User: The target is an HTH merR-type domain-containing protein from Pseudomonadota: MTFTERELVETVGAITLRQLRLWVRRGWVVPAQGENGPVFDEADVARACLVCQLRCDMNVNDDAVPVVLALIDQLHGIRQELKAILGAIGDQPGDIRQRIRSAYRARGAAPE

The starting nanobody is: QVQLVESGGGLAQAGGSLRLSCAASGRTFIAYWMAWFRQPPGKEREFVAAGNWALGLTYYADSVKGRFTISRDNAKNTVYLQMNSLKPEDTAVYYCAAARYFLNYSESRVDYWGQGTQVTVSS

In silico complex, binder last:
Amino acid sequence: MTFTERELVETVGAITLRQLRLWVRRGWVVPAQGENGPVFDEADVARACLVCQLRCDMNVNDDAVPVVLALIDQLHGIRQELKAILGAIGDQPGDIRQRIRSAYRARGAAPE
Amino acid sequence: QVQLVESGGGLAQAGGSLRLSCAASGRTFIAYWMAWFRQPPGKEREFVAAGNWALGLTYYADSVKGRFTISRDNAKNTVYLQMNSLKPEDTAVYYCAAARYFLNYSESRVDYWGQGTQVTVSS
């Protein structure tokens, strides 16, 4: 499901059109580009709500917002990659999985 | 519409220096990882360097560590690769890349690529 700028503002209610456009210019919200302007998916709406919470409710300054967003993106990416790796391992035969487990355990037994 | 445009490539002598630029347009990449990859003749594209200046993190491939420096001009939305002590092995097409997150030096999660710029290092 996708939203126009106005649909997002109407749905969230706490965000003005001017604020949303500013956040897009700043790179804090990153919508896809449609033929008639930016289009926002559900993840983009959730991002806009988070920015609103940081700026409007918590009064986080402008310099800190990108740090928080970058940390969240990196954590989400790490979790997605870990899930994909574990899924690929889970698809292997039992003997291969056991060899992987043994190798992983050996790495943990020799910390840096 | 988002574009990454590389420049600064060319011919250099071994031991010389070049500085590559990657100008971003169409949005601000303040919270993105910006990276350089290269494709040597007849070989697979490989990671060179990456940075995220919101997080204050940079990474380098072992083959370029100490010789290349990735940096960003906050005012110009531009990322640089300073390449010093160039070797013939550095001959490649160099690509600028942008990604929301960056793991395991892989290009599989790159969101945007530049067109590439040729760097040739002669003996």

Where do they meet?

Expert: The site includes a largely helical stretch of the target from P66 to E81, and the region from V24 to Q33, much of it loop. All structures and binding effects here come from computation, not measurement. Numbering is sequential along each chain, not an antibody scheme. Each step is compared with the reference, the best design so far.

User: What does F102S do in CDR3?

Expert: Predicted affinity is lower. Binder F102 hydrogen-bonds to target Q74 through its backbone, and the serine variant has no reliable pose. Serine has the same backbone, so the ring may help shape the loop.

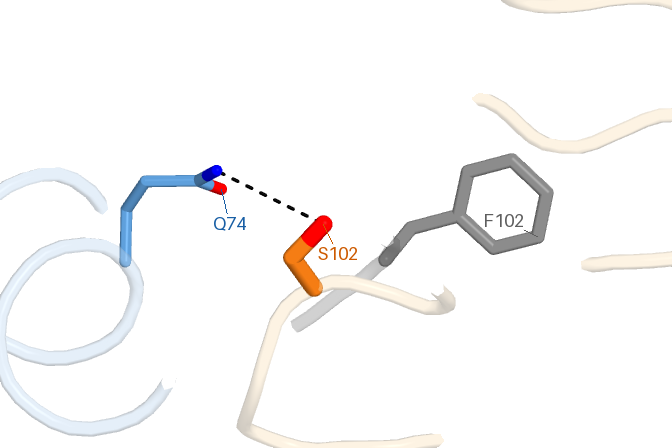
F102S beside target Q74, with the old side chain gray, the new one orange and target residues blue. Each close-up shows one of several predicted models, with close polar atoms joined by dashes; the discussion ignores those that don't recur across predictions.

User: And R27N, in CDR1?

Expert: It is predicted to improve binding and becomes the reference. Asparagine keeps arginine's packing on target V30 but gives up its hydrogen bond to the target's P31 backbone. Binder T28 gains a hydrogen bond to the backbone of target R26, while binder R100 forms a salt bridge with target D44 and nears the like-charged R47. The shorter side chain may let CDR1 settle differently.

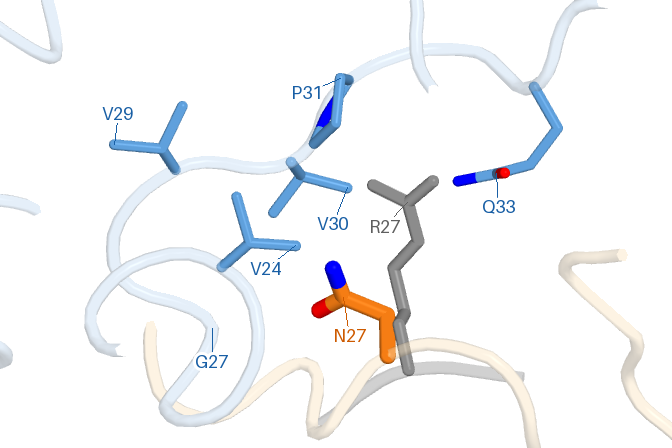
R27N with target V29, V30, P31 and Q33.

User: What about N104D in CDR3?

Expert: Predicted affinity is about the same, so the reference stays. Asparagine only grazes target E81, and aspartate makes no lasting contact. Binder L103 also stops packing on target I78, at no evident cost.

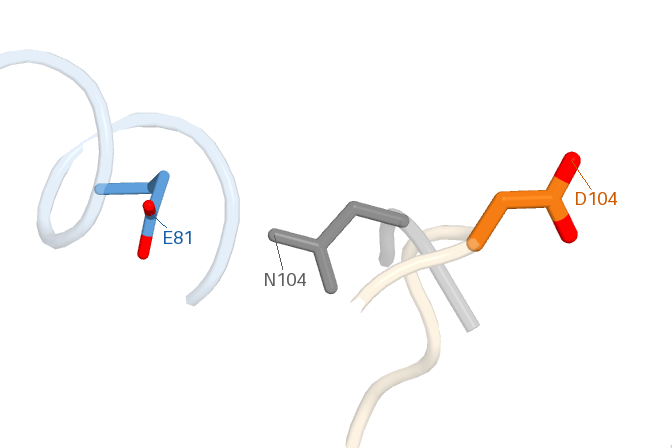
N104D near target E81.

User: How does Y32R fare in CDR1?

Expert: It is a large predicted loss. Binder Y32 lies against target V30, and with arginine no dependable pose emerges. A flexible, charged side chain probably replaces the ring poorly against this nonpolar surface.

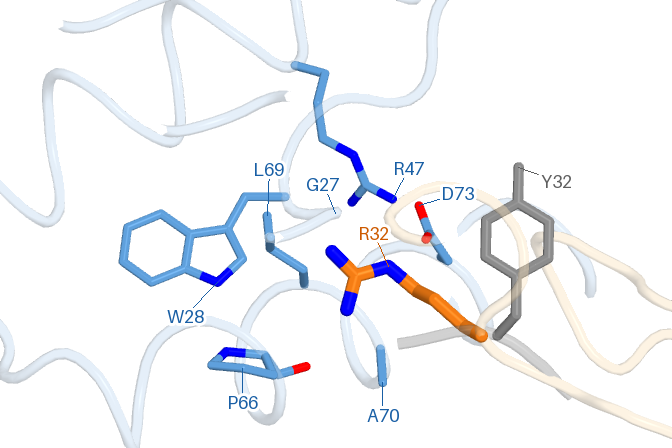
Y32R laid onto the earlier pose, with target W28, R47, L69 and D73.

User: What happens with T28N, also in CDR1?

Expert: It scores level with the reference and is not adopted. Both threonine and asparagine rest on target R26 and hydrogen-bond to its backbone, so either small polar residue seems to serve.

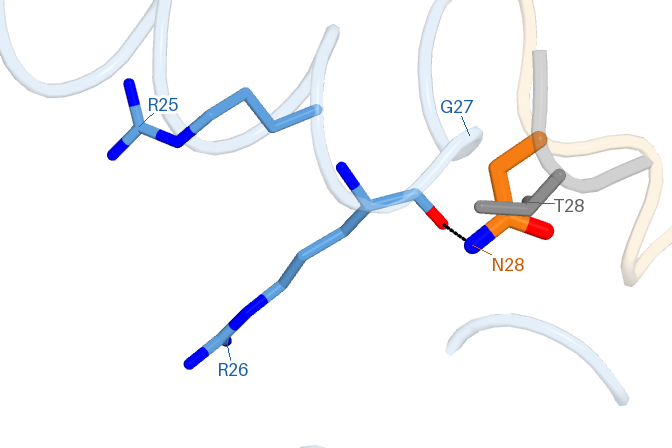
T28N with target R25, R26 and G27.

User: And A54G in CDR2?

Expert: This is expected to hurt badly. The binder's alanine sits against target P66, and the glycine variant cannot be placed with confidence. Removing the methyl group may both sacrifice that contact and loosen the loop.

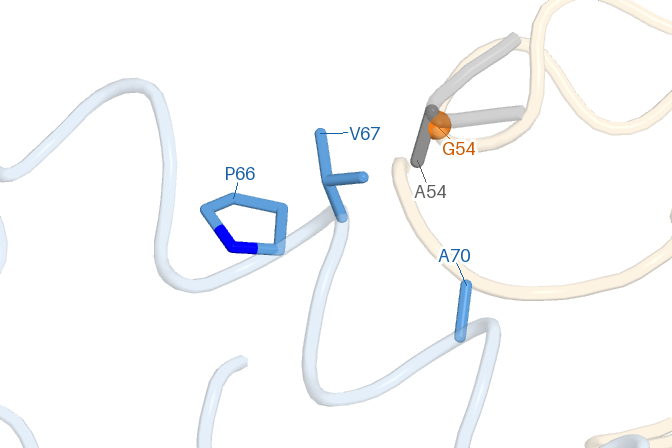
A54G laid onto the earlier pose, with target P66, V67 and A70.

User: What about its neighbor, L55F?

Expert: Predicted affinity is much lower. Binder L55 nestles against target A70 and L71, whereas phenylalanine leaves the pose uncertain. Both are hydrophobic, so the ring's size and shape are the likely problem.

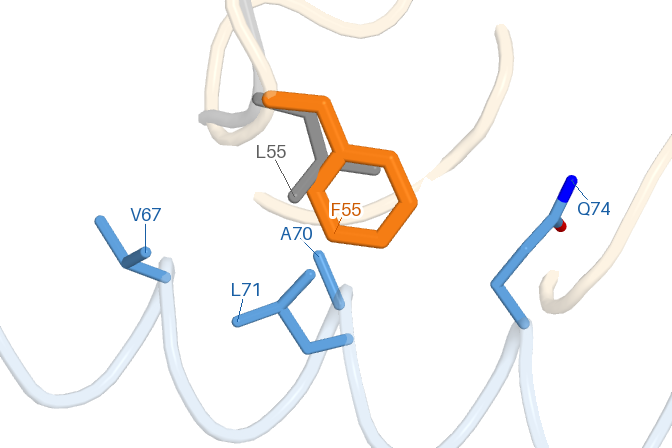
L55F laid onto the earlier pose, with target V67, A70, L71 and Q74.

User: Back in CDR3, what does N104I do?

Expert: It scores far below the reference. No trustworthy pose results, which asparagine's faint contact with target E81 does not explain. Since aspartate is tolerated, the loop may need a small polar residue here and take poorly to a branched, hydrophobic one.

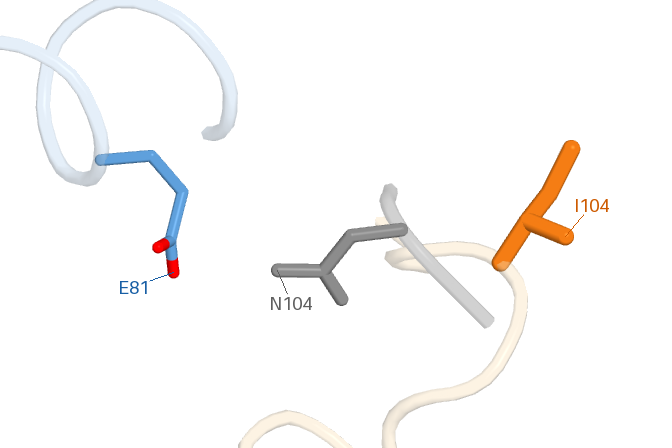
N104I laid onto the earlier pose, near target E81.

User: How about I30L in CDR1?

Expert: It is predicted to impair binding. Leucine touches target P66 as isoleucine does, but binder N27 loses its packing on target V30, and binder A31 comes off target A70. Binder R100 also leaves target R47. Moving the side chain's branch point seems to disturb the neighbors.

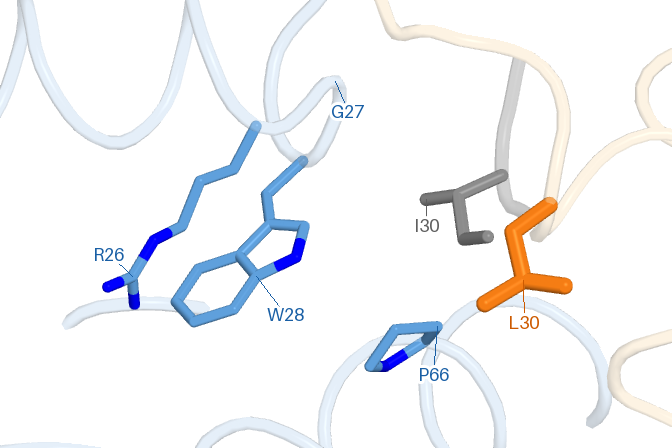
I30L with target G27, W28 and P66.

User: And Y112F in CDR3?

Expert: Predicted binding is essentially unchanged, and tyrosine stays. It merely brushes target V30, while phenylalanine packs against that residue without apparent benefit.

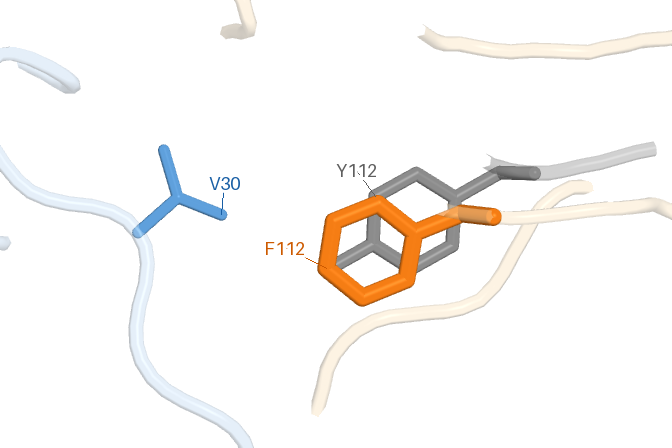
Y112F beside target V30.

User: What does F29L do in CDR1?

Expert: It brings a large predicted gain and becomes the reference, joining R27N. Phenylalanine has no consistent target contact, but leucine reaches target V30. Binder N27 also gains a hydrogen bond to the backbone of target V29, and binder I30 now rests on target G27. The smaller, more flexible hydrophobic side chain probably lets CDR1 fit the target's loop more closely.

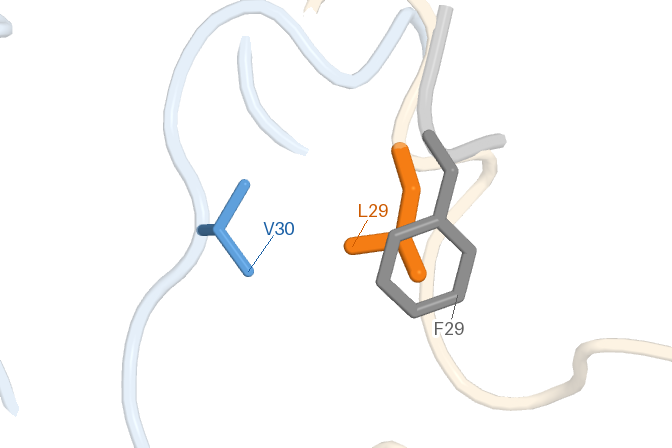
F29L beside target V30.

User: What about N52V in CDR2?

Expert: Predicted affinity is far lower. Asparagine hardly meets target A70, yet valine yields no convincing pose. The contacts do not account for this, though the amide may support CDR2 from within.

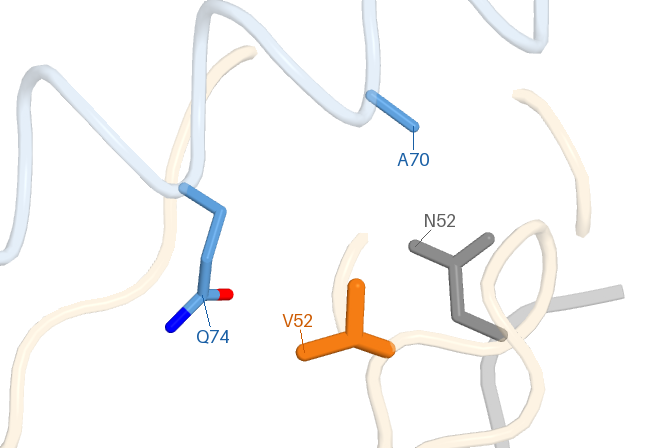
N52V laid onto the earlier pose, with target A70 and Q74.

User: What happens with N27R, now that the binder has L29?

Expert: It is expected to hurt considerably. Arginine packs on target V24, V30 and P31 and hydrogen-bonds to Q33 and the P31 backbone, but asparagine's bond to the target's V29 backbone is gone. Binder T28 shifts its hydrogen bond from the backbone of target R26 to that of R25, and packs on target R26 and G27. As in the earlier comparison, arginine seems to hold CDR1 in a poorer arrangement despite its added contacts.

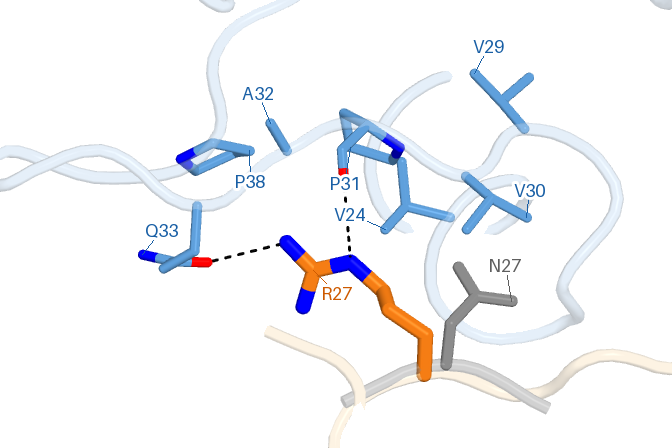
N27R with target V24, V29, V30, P31 and Q33.

User: And Y112F on this reference?

Expert: Again there is no real predicted change, so it is left out. Tyrosine skims target V30, and this time phenylalanine has no persistent contact. The hydroxyl appears unimportant in either background.

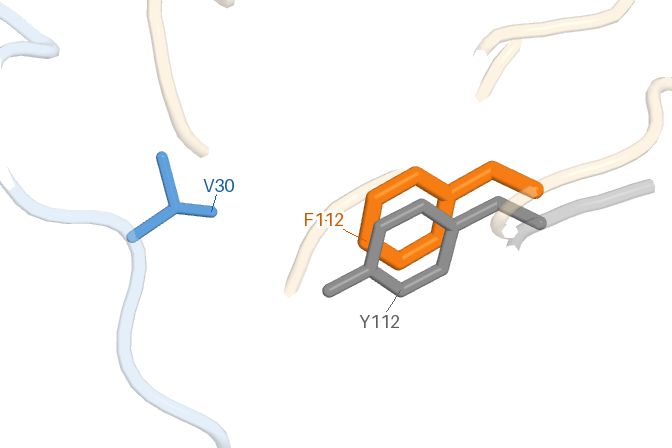
Y112F near target V30.

User: How does R100G fare in CDR3?

Expert: It is predicted to impair binding severely. Arginine packs on target D73, which glycine scarcely reaches. Binder N27 and T28 lose their hydrogen bonds to the target's backbone, and binder Y101 loses its bond to target E81. Arginine probably braces the interface, outweighing any repulsion from the nearby target R47.

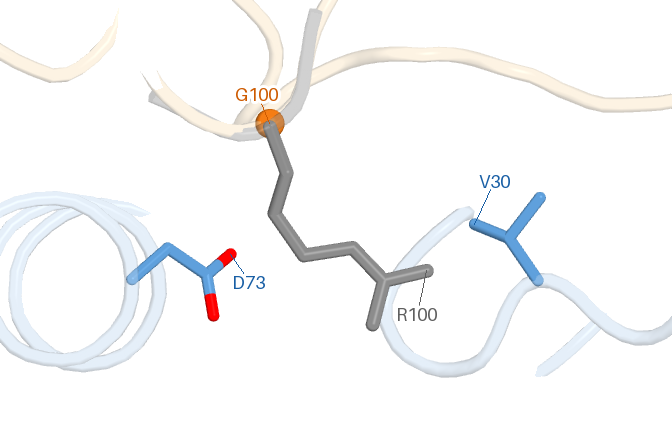
R100G with target V30 and D73.

User: And Y101F, next to it?

Expert: It scores about even with the reference and is not kept. Both rings lie on target Q74 and G77. Phenylalanine trades the hydrogen bond to target E81 for packing on I78 and E81. Binder R109 gains a hydrogen bond to target Q80, while binder L103 comes off E81. These changes may cancel out.

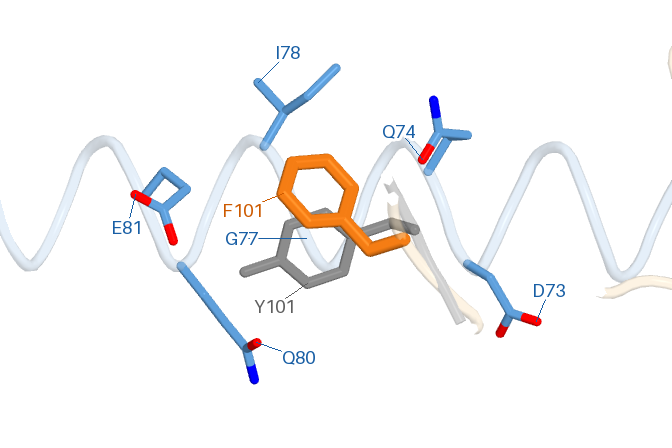
Y101F with target Q74, G77, I78, Q80 and E81.

User: Which design comes out best?

Expert: The one carrying R27N and F29L. Its predicted affinity is much higher than the start's, with moderate confidence in the modelled interface.

Its sequence is: QVQLVESGGGLAQAGGSLRLSCAASGNTLIAYWMAWFRQPPGKEREFVAAGNWALGLTYYADSVKGRFTISRDNAKNTVYLQMNSLKPEDTAVYYCAAARYFLNYSESRVDYWGQGTQVTVSS

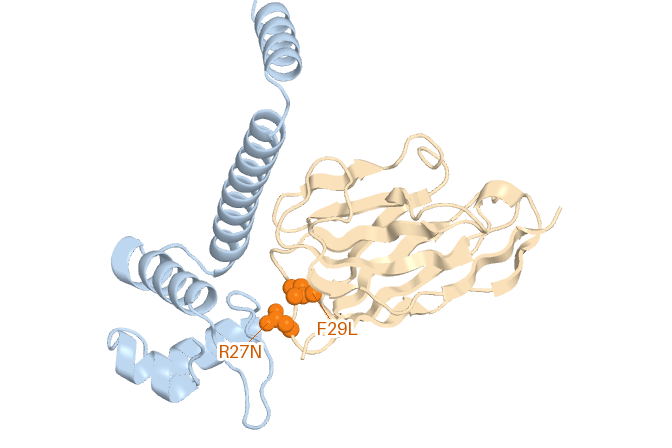
The final complex, target pale blue and binder pale orange, with side chains that differ from the start as orange spheres.

User: So what does this target want from a binder?

Expert: The predictions favor a CDR1 fitted closely to the target's loop. That means asparagine at binder position 27 and a small polar residue at 28 to bond with the target's backbone, L29 and Y32 against target V30, and I30 against target P66.

Along the helical stretch, they favor compact nonpolar side chains in CDR2, with A54 on target P66 and L55 on target A70 and L71. CDR3 does best with R100 on target D73, tyrosine or phenylalanine at 101, and F102 retained. Binder W33 on target Q74, L103 on target I78 and E81, and R109's salt bridge to E81 also contribute contacts, though no edit tests them.

The predictions argue against arginine at binder positions 27 or 32, leucine at 30, glycine at 54 or 100, phenylalanine at 55 and serine at 102. They also disfavor branched hydrophobic replacements for binder N52 and N104, even though those residues make little contact with the target.